The target was a DUF309 domain-containing protein from Deinococcus.

Target sequence: MNPELRRGADLFNAGHWWEAHEAWEDVWRVSSGEERAFVQALILLAAALHKRWHHGSLAHRNFYKAEKYLGTLPDEYGGVDLRGLRQAVWQALETEGMHPQLPLE

Starting nanobody, numbered sequentially rather than by an antibody scheme: QVQLQESGGGLVQAGGSLTLSCAVSGLTLSSLVVGWFRQAPGKEREFVAAINSRSGSTYYTDSVKGRFTISRDNAKNTVFLQMNSLKPEDTAVYYCAAGEATGGSVSFMYDIYDYWGQGTQVTVSS

Predicted structure:
């Protein structure tokens, strides 16, 4: 995991999804290219989980937006299995108490 | 059905002023973050300013700080962007966008916003 993203990843792994999105927007603002698409996807996945479990949303709009950016990236990026992450987040949108995990290394 | 309608765009000389309006219908403004984004031809849509209508907090991109002021009128369900000291580089289509106020802050990333207006052209001549 890119070290600049680690604070957001710690928060995301702990289920603090709004805080994770805030940490990652700071990185997003200075990123470009594939790194920017990757961080956009992370932000949108966190926002989707937050809206699902803290606002009761069932629309999953941010998840579907995240898929657009994930689709522009290789299946593995920055040490992250993006296909596995997408699936883990989808499962967590459907089942309360699941916390998808990003690698902290 | 949530709708955002921008107005107030037009042609103005450098150094001039414009006020943009964003009338919101279908949701109460006080539950929303409302932002202004702009897009020049061939460029990515970029954040300009936003207001968290619940908290009243405002945020501006650096290039507009001190020149632009975002405000709200909850009774009129309308957000305003006062643009002063306009420069040719401010030329763009300006979009109003809204999302739920899910915290005390705003998002700079346009994809977080769920609802969008059609845009209003601002052209600043030198």
């Amino acid at each position: 995991m890119n070290p600049e993203l680690r604070r957001g990843a710690d928060l995301f792994n702990a289920g603090h999804w709004w805080e994770a999105h805030e940490a990652w927007e700071d990185v997003w603002r200075v990123s470009s290219g594939e790194e920017r698409a990757f961080v956009q996807a992370l932000i949108l996945l966190a926002a989707a989980l937050h809206k699902r479990w803290h606002h009761g949303s069932l629309a999953h709009r941010n998840f579907y937006k995240a898929e657009k950016y994930l689709g522009t990236l290789p299946d593995e990026y920055g040490g992250v299995d993006l296909r596995g992450l997408r699936q883990a987040v989808w499962q967590a949108l459907e089942t309360e108490g699941m916390h998808p995990q990003l690698p902290l290394e | 059905q949530v709708q955002l309608q921008e107005s107030g765009g037009g042609l103005v000389q450098a150094g001039g002023s414009l006020t943009l309006s964003c009338a919101v219908s279908g949701l109460t403004l006080s539950s929303l973050v409302v932002g202004w984004f702009r897009q020049a031809p061939g460029k990515e849509r970029e954040f300009v300013a936003a207001i968290n209508s619940r908290s009243g907090s405002t945020y501006y991109t650096d290039s507009v700080k001190g020149r632009f002021t975002i405000s709200r009128d909850n009774a009129k369900n309308t957000v305003f962007l006062q643009m002063n000291s306009l420069k040719p580089e401010d030329t763009a289509v300006y979009y109003c966008a809204a999302g739920e106020a899910t915290g005390g802050s705003v998002s700079f990333m346009y994809d977080i916003y769920d609802y969008w207006g059609q845009g209003t052209q601002v052209t600043v001549s030198s």

All structures and binding outcomes here were predicted, not measured.

## Mutant 1

M109E+Y113F changed two residues in the binder's CDR3 loop. Met109 had nestled against target Trp28, Gln40, Ile43 and Leu44, while Tyr113 grazed target Lys65. Binding dropped sharply, per the model. No reliable pose emerged. A charge in that largely greasy patch was the likelier culprit, though neither mutation was tested alone.

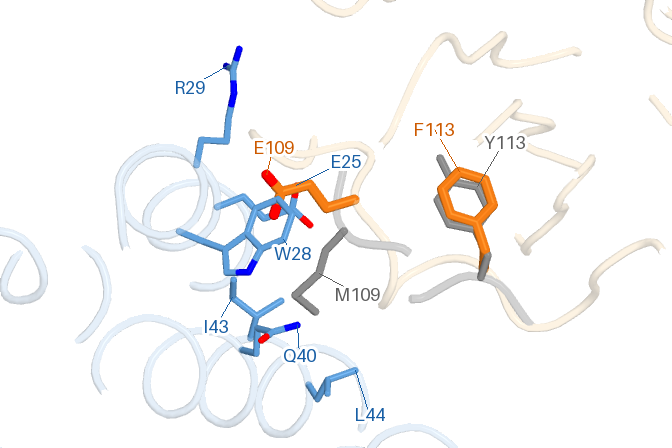
M109E+Y113F overlaid on the earlier pose near target Trp28, Gln40, Ile43 and Leu44, with old side chains gray, new ones orange and target residues blue. In every panel, a dashed line is a polar contact in that particular model; the text goes by what most predictions agree on, which may be fewer bonds.

## Mutant 2

Binder Ser105 hydrogen-bonded to target Glu22, while Asp111 touched target Leu44 and hydrogen-bonded to Lys65 and Tyr69. For S105Y+D111Y, predicted binding deteriorated badly. The model could not place it confidently; perhaps two bulky rings were too much for these polar sites.

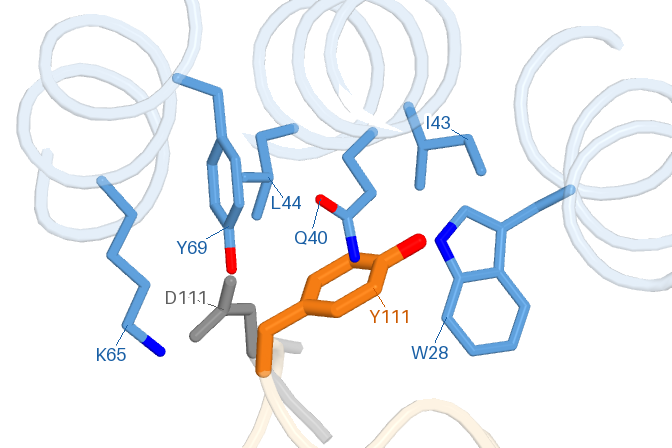
D111Y near target Leu44, Lys65 and Tyr69.

## Mutant 3

T102L on the binder, where threonine lay against target Trp18, His50 and His55: predicted binding flat versus the running best. Leucine kept those neighbors and reached target Lys51, to no evident benefit, so Thr102 stayed.

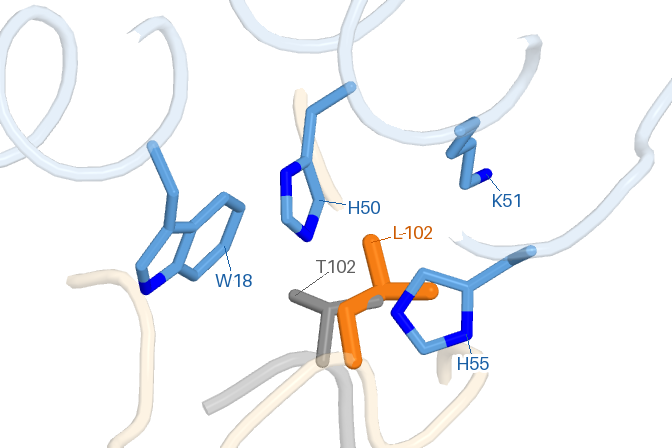
T102L with target Trp18, His50, Lys51 and His55.

## Mutant 4

S105R replaced the binder serine bonded to target Glu22. Modelled binding rose greatly, making this the running best. Arg105 formed a salt bridge with target Asp26 and backbone-mediated hydrogen bonds with Trp18 and Glu22. Its charge plausibly suited this acidic stretch, despite the target's nearby Arg29.

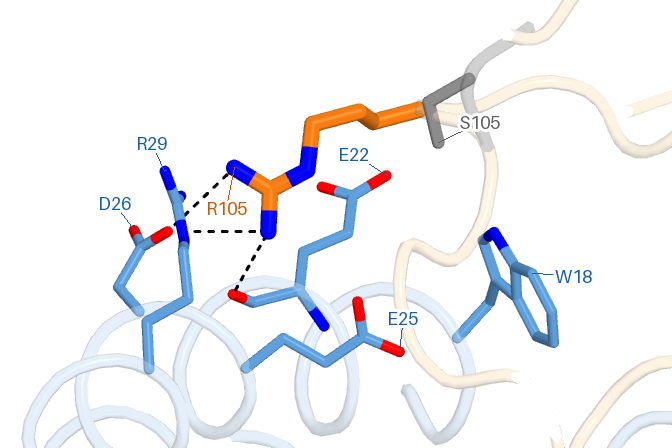
S105R with target Trp18, Glu22, Asp26 and Arg29.

## Mutant 5

Binder Glu100 hydrogen-bonded to target His55, and Val106 brushed target His21. For E100R+V106G, predicted binding deteriorated severely. With no trustworthy pose, the cause stayed open: charge reversal and a floppier loop were both possible.

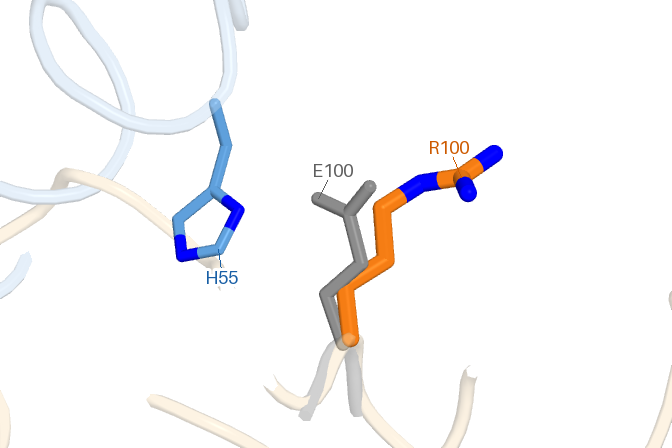
E100R overlaid on the earlier pose beside target His55.

## Mutant 6

V106A+D111K on the binder, trimming the valine near target His21 and replacing the aspartate bonded to target Asn62, Lys65 and Tyr69: predicted binding down versus the running best. Ala106 made no lasting contact, and Lys111 lost the Asn62 and Tyr69 hydrogen bonds. A positive charge beside Lys65 may also have hurt.

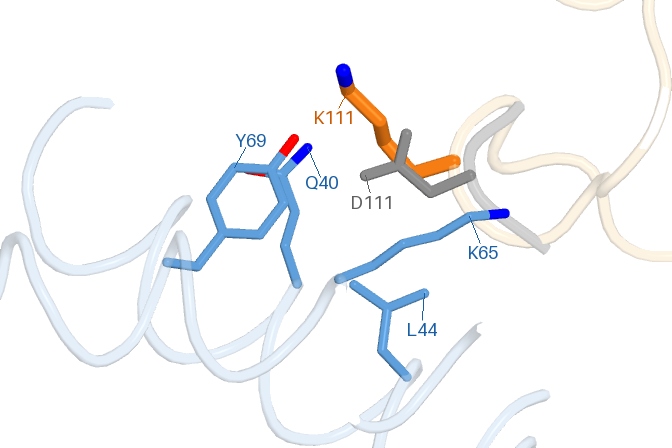
D111K near target Lys65 and Tyr69.

## Mutant 7

E100L+D111E altered the binder's glutamate at target His55 and that same aspartate. Binding rose, per the model, and both mutations joined the running best. Leu100 rested on His55 without a hydrogen bond. Glu111 kept the aspartate's hydrogen bonds and added one to target Gln40. Longer reach with the same charge probably helped, though leucine may have contributed too.

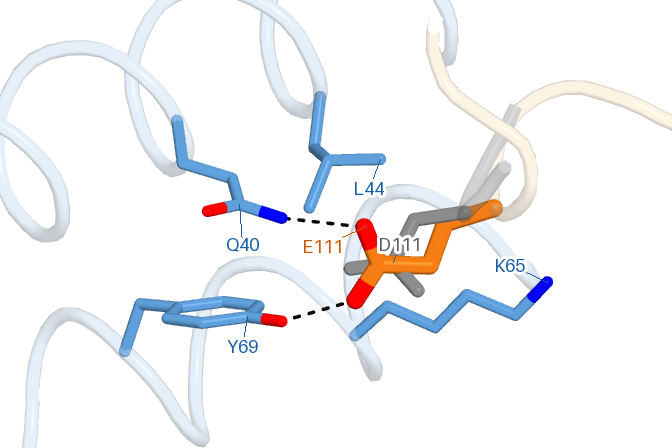
D111E with target Gln40, Leu44, Lys65 and Tyr69.

## Mutant 8

Binder Gly104 skimmed target Trp18 and Glu22, while Phe108 leaned on target Arg29 and bonded to Glu25 through the backbone. For G104T+F108I, binding probably deteriorated. Ile108 kept both contacts and added target Trp28, but Thr104 held nothing steadily. Binder Thr102 and Arg105 lost hydrogen bonds to Trp18, suggesting a shifted loop.

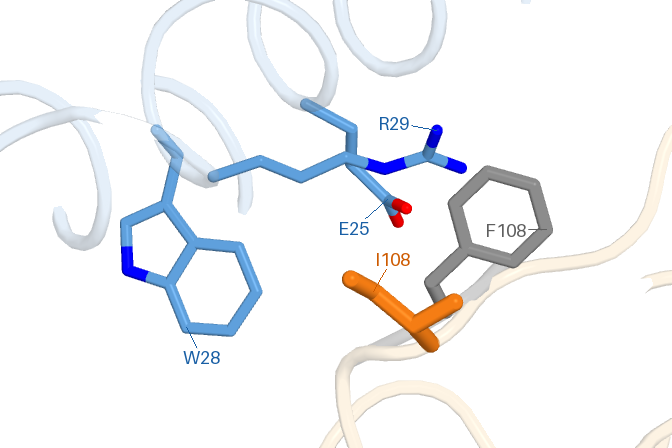
F108I with target Glu25, Trp28 and Arg29.

## Mutant 9

T102S on the binder, where threonine now hydrogen-bonded to target Trp18: predicted binding level with the running best. Serine still touched Trp18 but bonded to target His50 and His55 instead, apparently an even trade. It was not kept.

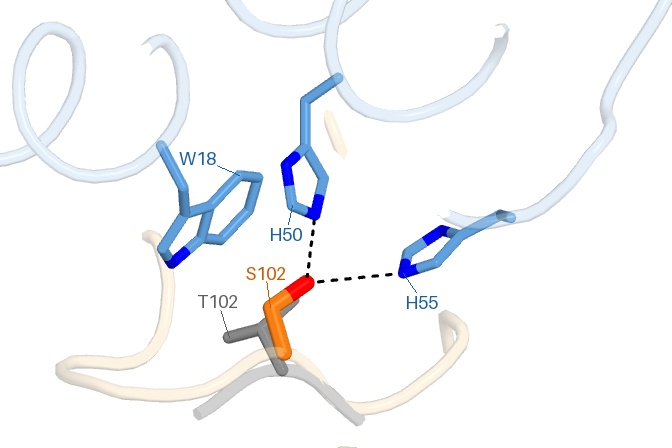
T102S with target Trp18, His50 and His55.

## Mutant 10

S107R+F108L replaced the binder serine that touched target Trp18 and hydrogen-bonded to Glu25, plus the phenylalanine against target Arg29. Modelled binding dropped steeply. Leu108 kept its predecessor's contacts, but Arg107 lost the Glu25 bond and gained no salt bridge. Opposite charge evidently could not substitute for a well-placed hydroxyl.

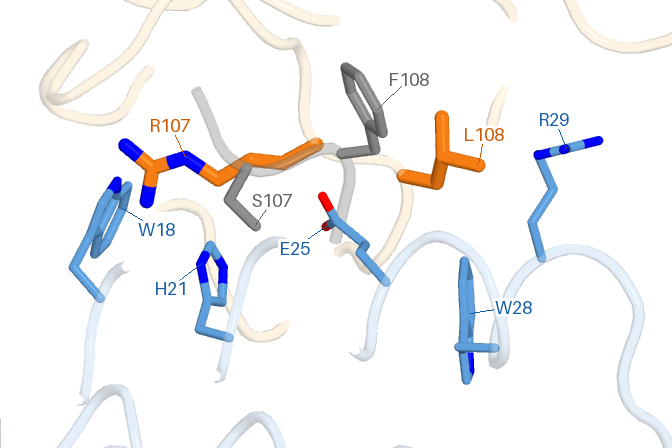
S107R+F108L near target Trp18, Glu25, Trp28 and Arg29.

## Mutant 11

S107L changed only that binder serine, the partner of target Glu25. For this mutant, predicted binding deteriorated sharply. Leucine still touched target Trp18 but could not bond to Glu25, and binder Arg105 lost backbone bonds to target Trp18 and Glu22. The position seemed to need something small and polar.

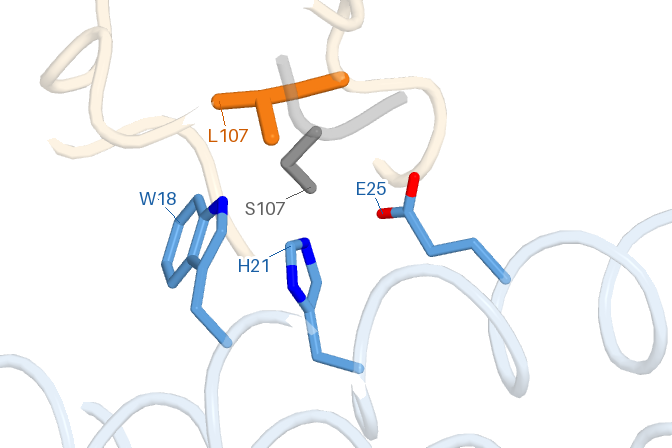
S107L with target Trp18, His21 and Glu25.

## Mutant 12

T102I on the binder, removing the hydroxyl bonded to target Trp18: predicted binding down versus the running best. Isoleucine touched Trp18, His50 and His55 on the target without hydrogen bonding, and binder Arg105 again lost backbone bonds. Since leucine had been tolerated in an earlier background, shape may have mattered more than greasiness.

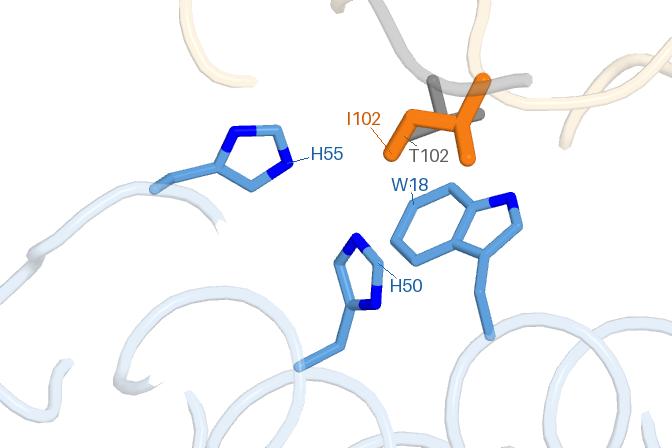
T102I with target Trp18, His50 and His55.

## Mutant 13

G104M+Y113N changed two binder residues with only glancing contacts, the glycine to target Trp18 and Glu22 and the tyrosine to Lys65. Binding dropped heavily, per the model. No dependable pose resulted. The old contacts did not explain this; either residue may have supported the loop's shape.

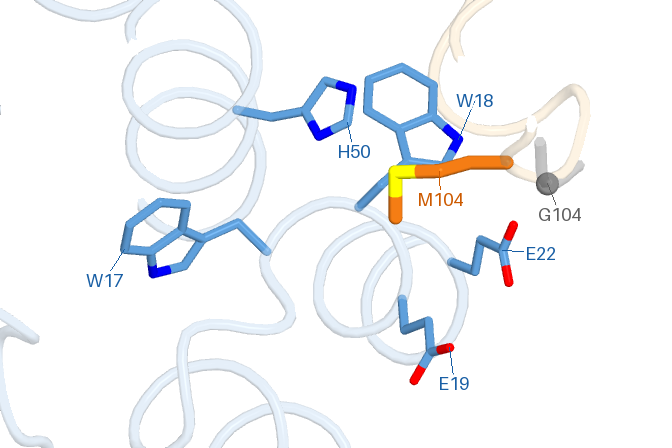
G104M overlaid on the earlier pose near target Trp18, Glu22 and His50.

## Mutant 14

Binder Arg105 bonded to target Trp18, Glu22 and Asp26. For R105Y, binding probably deteriorated. Tyrosine lay against target His21 and Glu22 but made none of arginine's polar links, which likely explained the loss.

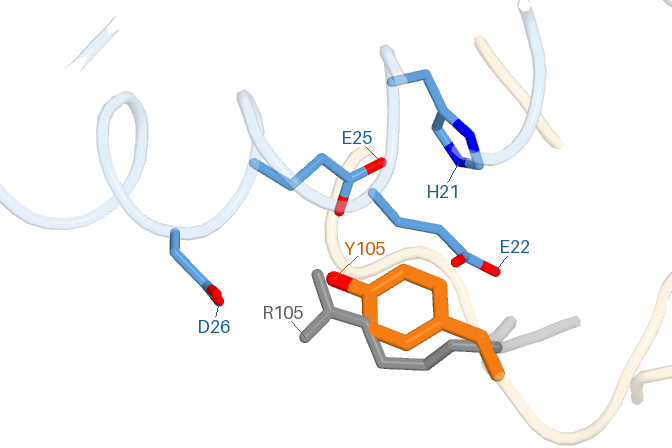
R105Y with target His21, Glu22 and Asp26.

## Mutant 15

R105L+E111Y on the binder, replacing that arginine and the glutamate bonded to target Gln40, Asn62, Lys65 and Tyr69: predicted binding far below the running best. The model found no convincing pose, plausibly because two polar anchors went at once.

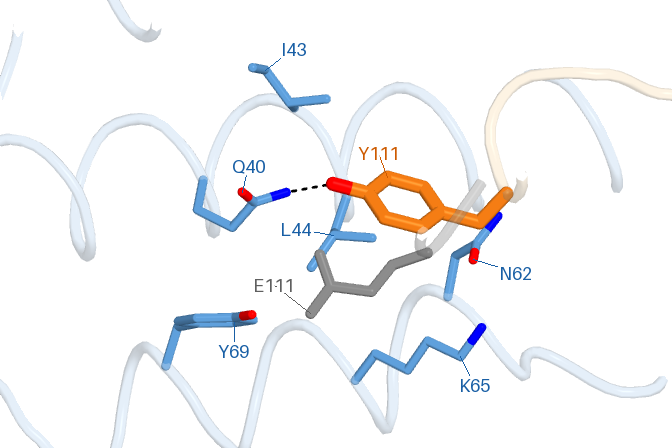
E111Y near target Gln40, Asn62, Lys65 and Tyr69.

## Mutant 16

T102I+I112L changed two binder residues touching target Trp18, with Ile112 also bonded to target Lys51 through the backbone. Modelled binding dropped sharply. Ile102 sat as in mutant 12, while Leu112 only brushed its surroundings and lost the Lys51 bond. The fall exceeded that of T102I alone, suggesting that isoleucine's shape mattered at 112.

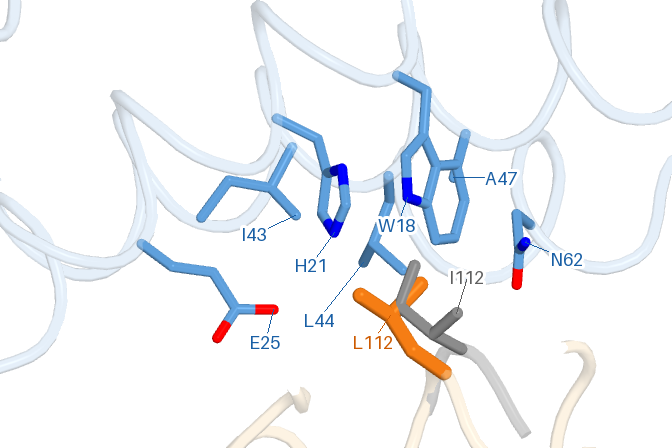
I112L near target Trp18, Ile43, Leu44 and Ala47.

## Mutant 17

Binder Gly99 had no stable target contact, whereas Arg105 bonded to target Trp18, Glu22 and Asp26. For G99L+R105S, binding probably improved, and both mutations were kept. Leu99 settled against Trp18. Ser105 gave up the salt bridge but hydrogen-bonded to Trp18 and Glu22, and binder Thr102 switched its bonding to target His50 and His55. Arginine had beaten serine earlier, so the new leucine plausibly drove the gain, though it was never tested alone.

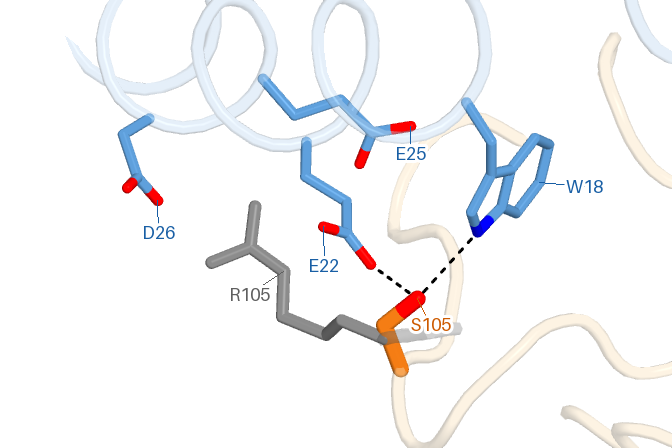
R105S with target Trp18, Glu22 and Asp26.

## The resulting design

Mutant 17 was the overall best, with a confidently modelled interface and far better predicted binding than the start. Its net changes were G99L+E100L+D111E, as position 105 had returned to serine.

Final sequence: QVQLQESGGGLVQAGGSLTLSCAVSGLTLSSLVVGWFRQAPGKEREFVAAINSRSGSTYYTDSVKGRFTISRDNAKNTVFLQMNSLKPEDTAVYYCAALLATGGSVSFMYEIYDYWGQGTQVTVSS

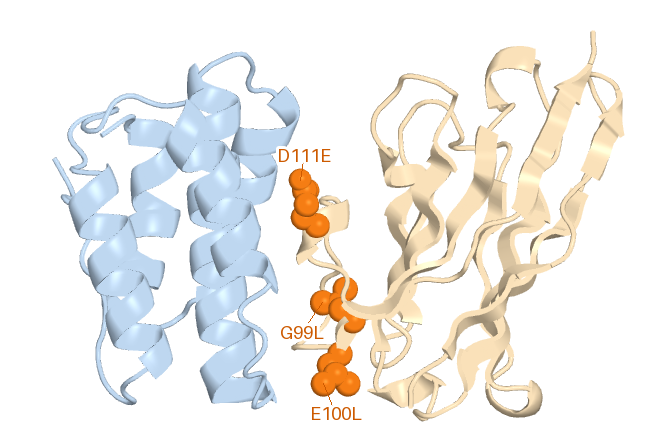
The final complex, target pale blue and binder pale orange, with side chains differing from the start as orange spheres.

## What this target wanted

The predictions favored a CDR3 combining hydrophobic contacts with precise hydrogen bonds. On the hydrophobic side, binder Leu99 and Ile112 met target Trp18, Leu100 met His55, Phe108 met Arg29, and Met109 covered the patch around Trp28, Ile43 and Leu44.

On the polar side, they favored binder Ser107 for target Glu25, arginine or serine at 105 for Glu22, and threonine or serine at 102 near His50 and His55. Binder Glu111 suited target Gln40, Lys65 and Tyr69, while the unchanged Asp114 paired with target Lys51.

The clearest binder mutations to avoid, each predicted to hurt alone, were leucine at 107, isoleucine at 102 and tyrosine at 105. Paired mutations also cautioned, less certainly, against charge at 109, arginine at 100 or 107, lysine or tyrosine at 111, leucine at 112, and replacing Gly104, Val106 or Tyr113.